# Substitutions in a minibinder against an RNase P subunit

The binder covers a surface of helices, strands and loops on an RNase P subunit from the TACK group, where exposed hydrophobic side chains lie among polar and basic ones.

Target sequence: MFLFNIIEWTCVNKSRRLQKRIAQERVKTLFLNAINYSSSNPEVSRQQLEIIKRILLKFNIRLAYPYKIFFCRKCKSPLLPGMDSKIRIVNKPKLHVKILCLKCGNAYRKFIV

Starting binder, 80 residues: DDFEMKLRGYRAVVLGEPDNFPIFVRSKRELSEKEIEEIKRDAEEVFKKRYGSDYEVRKMGSNEDDEGNVEIAFFVSKKQ

The target's helices present I35, P66, I69 and F70, its strands present K86 through I89, V97 and K110, and a loop contributes P81 and G82. All structures and binding effects here come from computation, not from experiment. Each mutant is compared with the parent, the best design up to that point.

## 1. Positions 26 and 64

The variant with R to E at position 26 and E to V at position 64 has increased predicted affinity. Before and after, these positions only graze the target's I89 and K86, respectively. Elsewhere, binder E67 gains a salt bridge to target R88, while binder F24 loses target I89. The bridge may help, but neither substitution can be credited alone. Both carry forward.

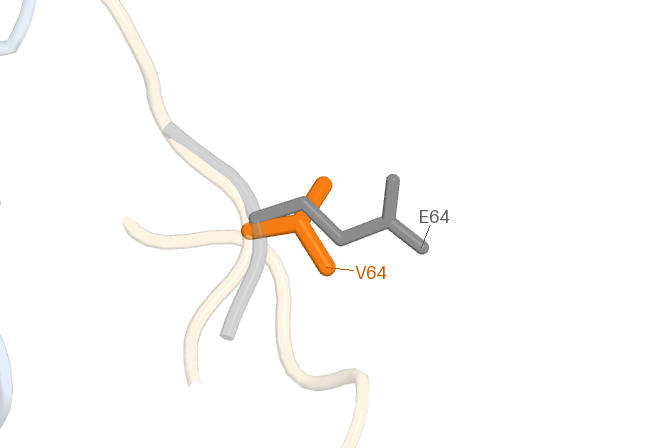
E to V at position 64, with the old side chain gray and the new one orange; target residues, blue in close-ups, are too distant to appear here. The close-ups each come from a single predicted structure, whose polar contacts are dashed; the discussion ignores those that don't recur across predictions.

## 2. Positions 61 and 67

Substituting G to W at position 61 and E to Y at position 67 sharply reduces predicted affinity. Glycine barely reaches the target loop, whereas tryptophan presses against G82. Y67 trades the salt bridge with target R88 for packing, and binder F24, M60 and N63 each lose contact. Crowding at the loop, the missing charge or both may be responsible. The parent stays.

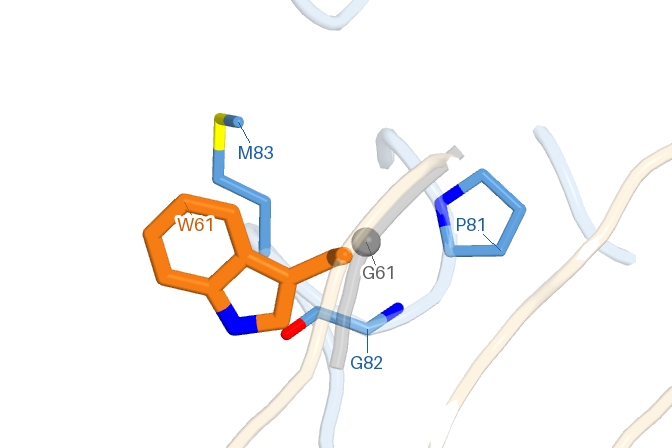
G to W at position 61, beside target P81, G82 and M83.

## 3. Position 71

With E to Y at position 71, computed binding comes out stronger than for the parent. Both side chains lie against target I87, R88 and I89, but an aromatic ring probably covers this largely nonpolar stretch better than a carboxylate. The gain comes despite losing binder E67's salt bridge and binder A73's contact with target P81. Y71 is kept.

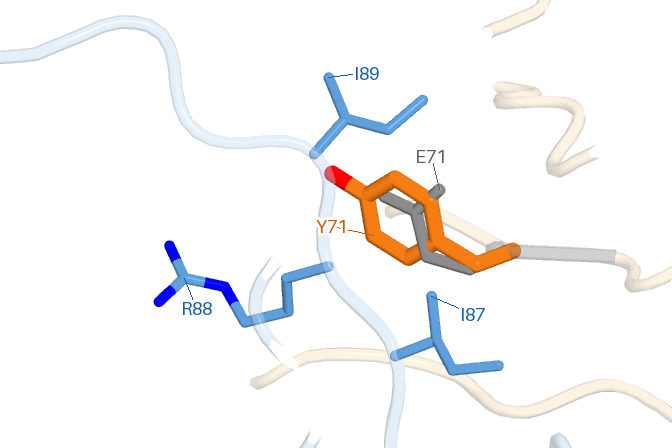
E to Y at position 71, with target I87, R88 and I89.

## 4. Position 13

V to N at position 13 yields a binder predicted to grip the target far less firmly. Valine sits against target I89, V97 and I112, and asparagine loses V97. Placing an amide in this hydrophobic cluster is probably costly, and new contacts from binder L15 do not compensate. V13 stays.

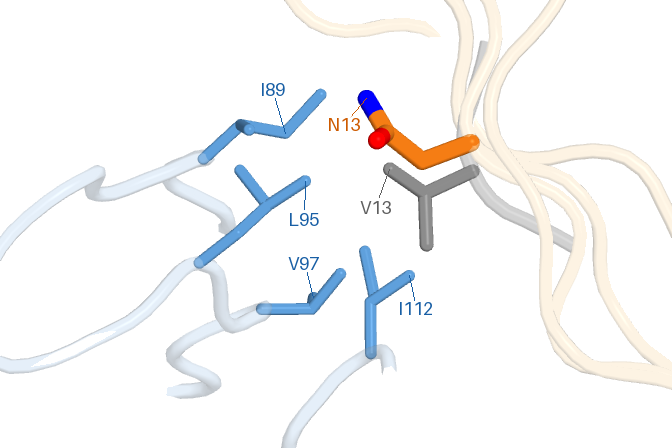
V to N at position 13, near target I89, L95, V97 and I112.

## 5. Position 4

Predicted affinity is maintained in the variant with E to M at position 4. Either side chain rests on target L95, so a more hydrophobic partner seems to add little here. The parent is retained.

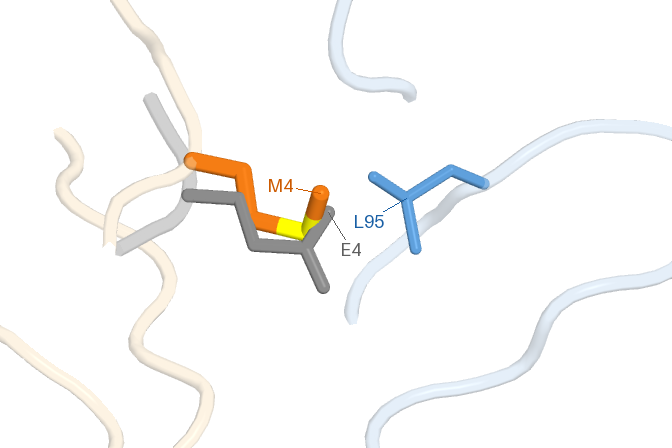
E to M at position 4, with target L95.

## 6. Position 26

The E to Q substitution at position 26 is predicted to be neutral. Both residues merely brush target I89, and the negative charge appears dispensable. E26 remains.

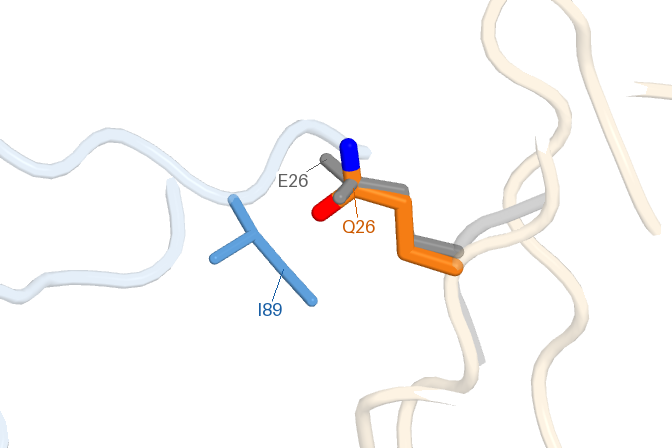
E to Q at position 26, with target I89.

## 7. Positions 13 and 75

With V to I at position 13 and F to H at position 75, modelled binding about equals the parent's. Isoleucine keeps valine's hydrophobic partners and adds target L95, which binder E4 releases. Histidine holds target I35 but loses F70. The effects may be small or may cancel, and neither substitution is kept.

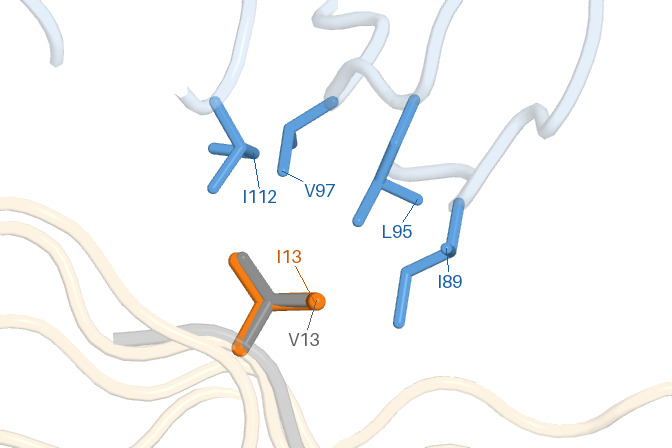
V to I at position 13, near target I89, L95, V97 and I112.

## 8. Positions 22 and 60

P to F at position 22 with M to H at position 60 yields a binder expected to hold the target about as firmly as the parent. F22 extends proline's contacts with target P66 and I69 to F70 and P81. H60 gives up methionine's packing on target I35 and F70, instead hydrogen bonding to S38 and the P81 backbone. Gains and losses may balance; the parent stands.

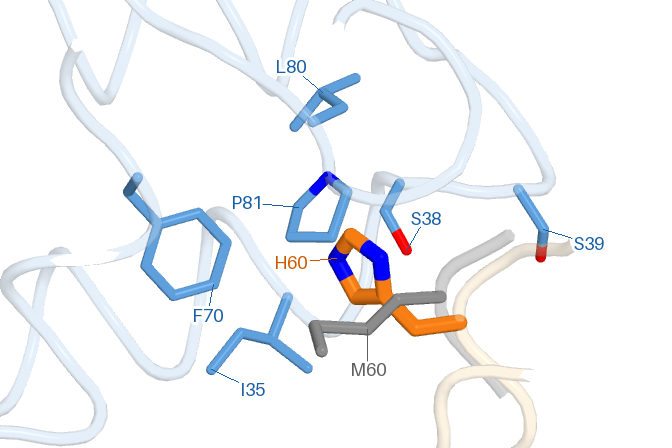
M to H at position 60, among target I35, S38, F70 and P81.

## 9. Position 2

The variant with D to E at position 2 shows essentially unchanged computed affinity. The longer acid preserves the salt bridge to target K110 and the contact with I112, so either length seems to serve. D2 stays.

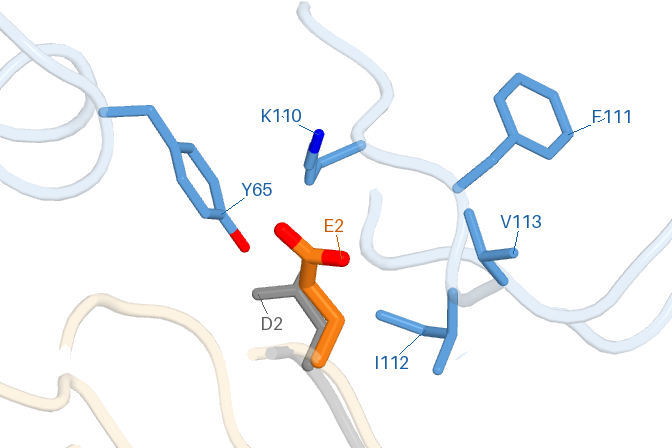
D to E at position 2, near target K110 and I112.

## 10. Positions 61 and 75

Substituting G to V at position 61 and F to Q at position 75 greatly reduces predicted affinity. Valine pushes against target G82 and M83, which glycine only skims. Glutamine keeps target I35 but loses F70, as histidine did in a neutral mutant. Both mutants that enlarge position 61 fare badly, suggesting crowding, though neither isolates it. The pair is dropped.

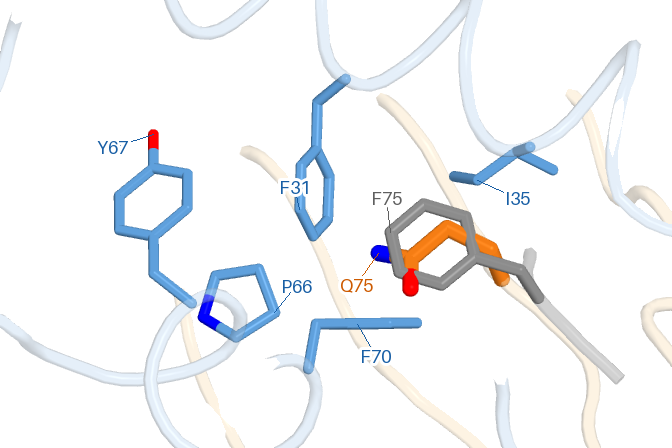
F to Q at position 75, near target I35, P66 and F70.

## 11. Positions 63 and 75

With N to V at position 63 and F to I at position 75, predicted binding comes out level with the parent. V63 keeps target K86 and adds G82, but cannot replace asparagine's hydrogen bond to the I87 backbone. I75 retains target I35 and loses F70. New hydrogen bonds from binder D2 to the target's V113 backbone may offset these losses. Neither substitution carries forward.

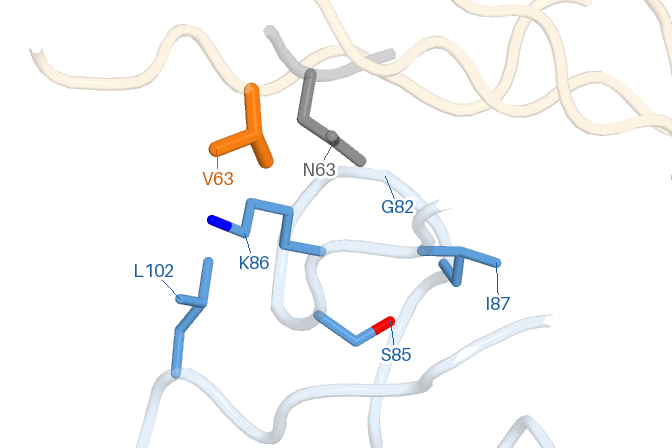
N to V at position 63, near target G82, K86 and I87.

## 12. Position 77

S to A at position 77 yields a binder modelled to grip just as firmly. Both residues scarcely reach target L32, so the hydroxyl seems unimportant. S77 remains.

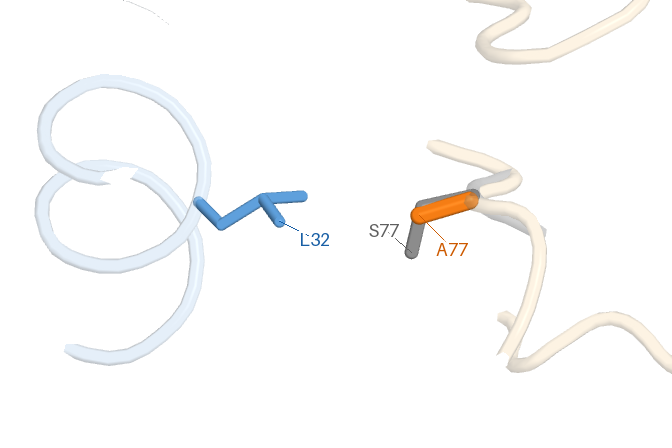
S to A at position 77, with target L32.

## 13. Position 22

The variant with P to I at position 22 has increased predicted affinity. Isoleucine keeps target P66 and I69 and reaches P81. Binder G61 gains a backbone-to-backbone hydrogen bond with P81, and binder N20 and F75 settle against P66, although binder R58 leaves target I35. Phenylalanine also reached P81, without net gain in its double mutant, so the benefit may lie in how this branched side chain seats its neighbors. I22 is kept.

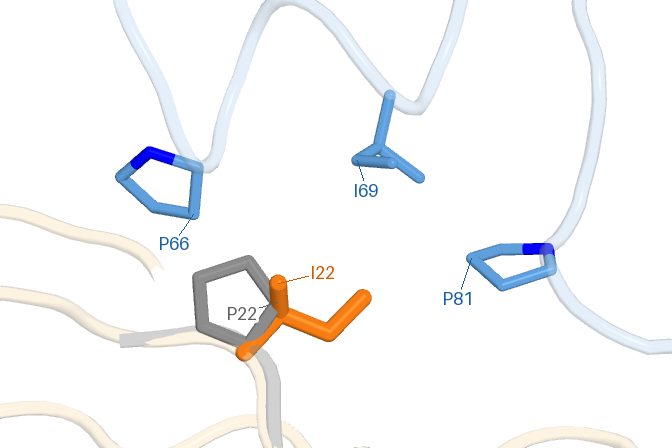
P to I at position 22, with target P66, I69 and P81.

## 14. Position 71

The Y to S substitution at position 71 reduces computed affinity. Serine hydrogen bonds to the target's I87 backbone but forfeits tyrosine's packing across I87, R88 and I89. Binder G61 and N63 also lose their hydrogen bonds to the target backbone. Serine is probably too small to cover this strand, and new contacts with I89 from binder R11 and E26 do not make up the loss. Y71 stays.

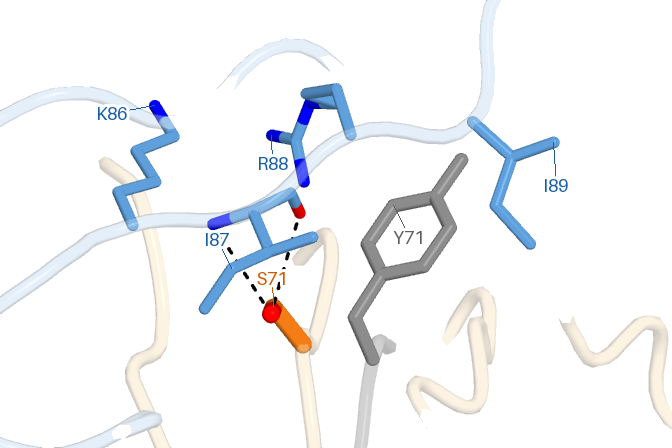
Y to S at position 71, beside target K86, I87, R88 and I89.

## 15. Position 21

With F to R at position 21, expected binding is about equal to the parent's. Both residues are only marginally in contact with target P66, which may explain the tolerance, and binder N20's loss of P66 has no evident cost. F21 remains.

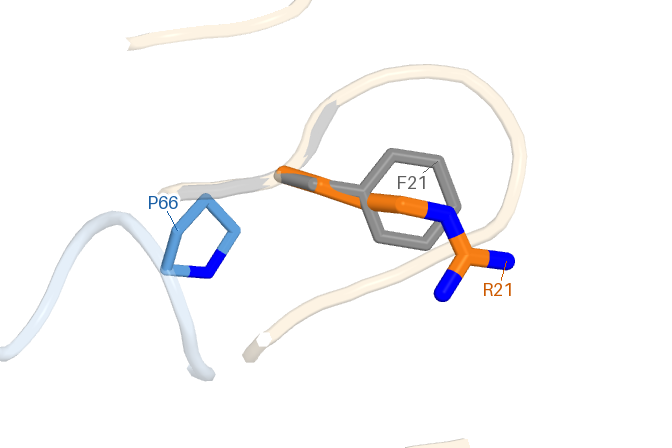
F to R at position 21, with target P66.

## 16. Position 17

E to M at position 17 yields a binder predicted to hold on as well as the parent. Glutamate skirts target Y65, P66 and Y67, and methionine only Y65 and P66, so neither engages much. E17 stays.

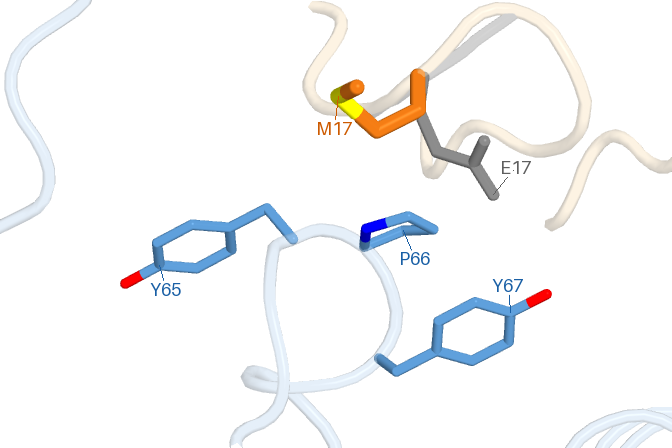
E to M at position 17, near target Y65, P66 and Y67.

## What the predictions favor

The best design is mutant 13, combining P to I at position 22, R to E at position 26, E to V at position 64 and E to Y at position 71. Its predicted binding is far better than the starting binder's, and its interface is modelled with confidence.

Final binder: DDFEMKLRGYRAVVLGEPDNFIIFVESKRELSEKEIEEIKRDAEEVFKKRYGSDYEVRKMGSNVDDEGNVYIAFFVSKKQ

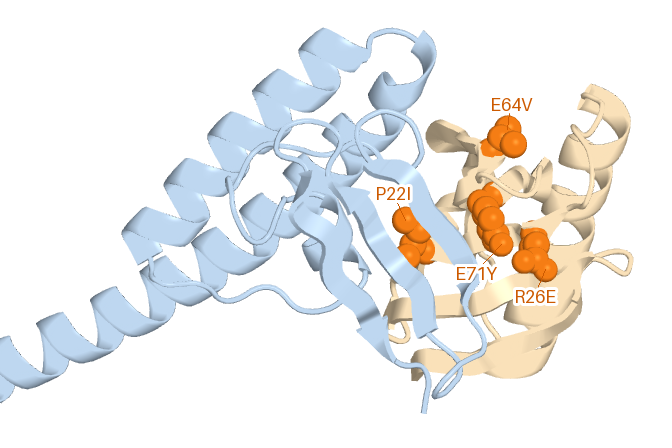
The final complex, with the target pale blue, the binder pale orange and side chains that differ from the start as orange spheres.

The predictions favor nonpolar coverage of the target's strands and helices. At binder position 71, tyrosine across target I87 through I89 outperforms glutamate and serine. At position 22, isoleucine against target P66, I69 and P81 outperforms proline. Position 13 suits valine, and apparently isoleucine, against target I89, V97 and I112. Binder F24, M60 and F75 complete the hydrophobic face, although position 75 accepts histidine or isoleucine in double mutants.

Polar contacts accompany this packing, including an acid at binder position 2 for target K110 and hydrogen bonds from binder G61 and N63 to the target backbone. Positions 4, 17, 21 and 77 tolerate the substitutions tried. The changes to avoid are a polar residue like asparagine at position 13, a small one like serine at position 71 and, less certainly, anything larger than glycine at position 61.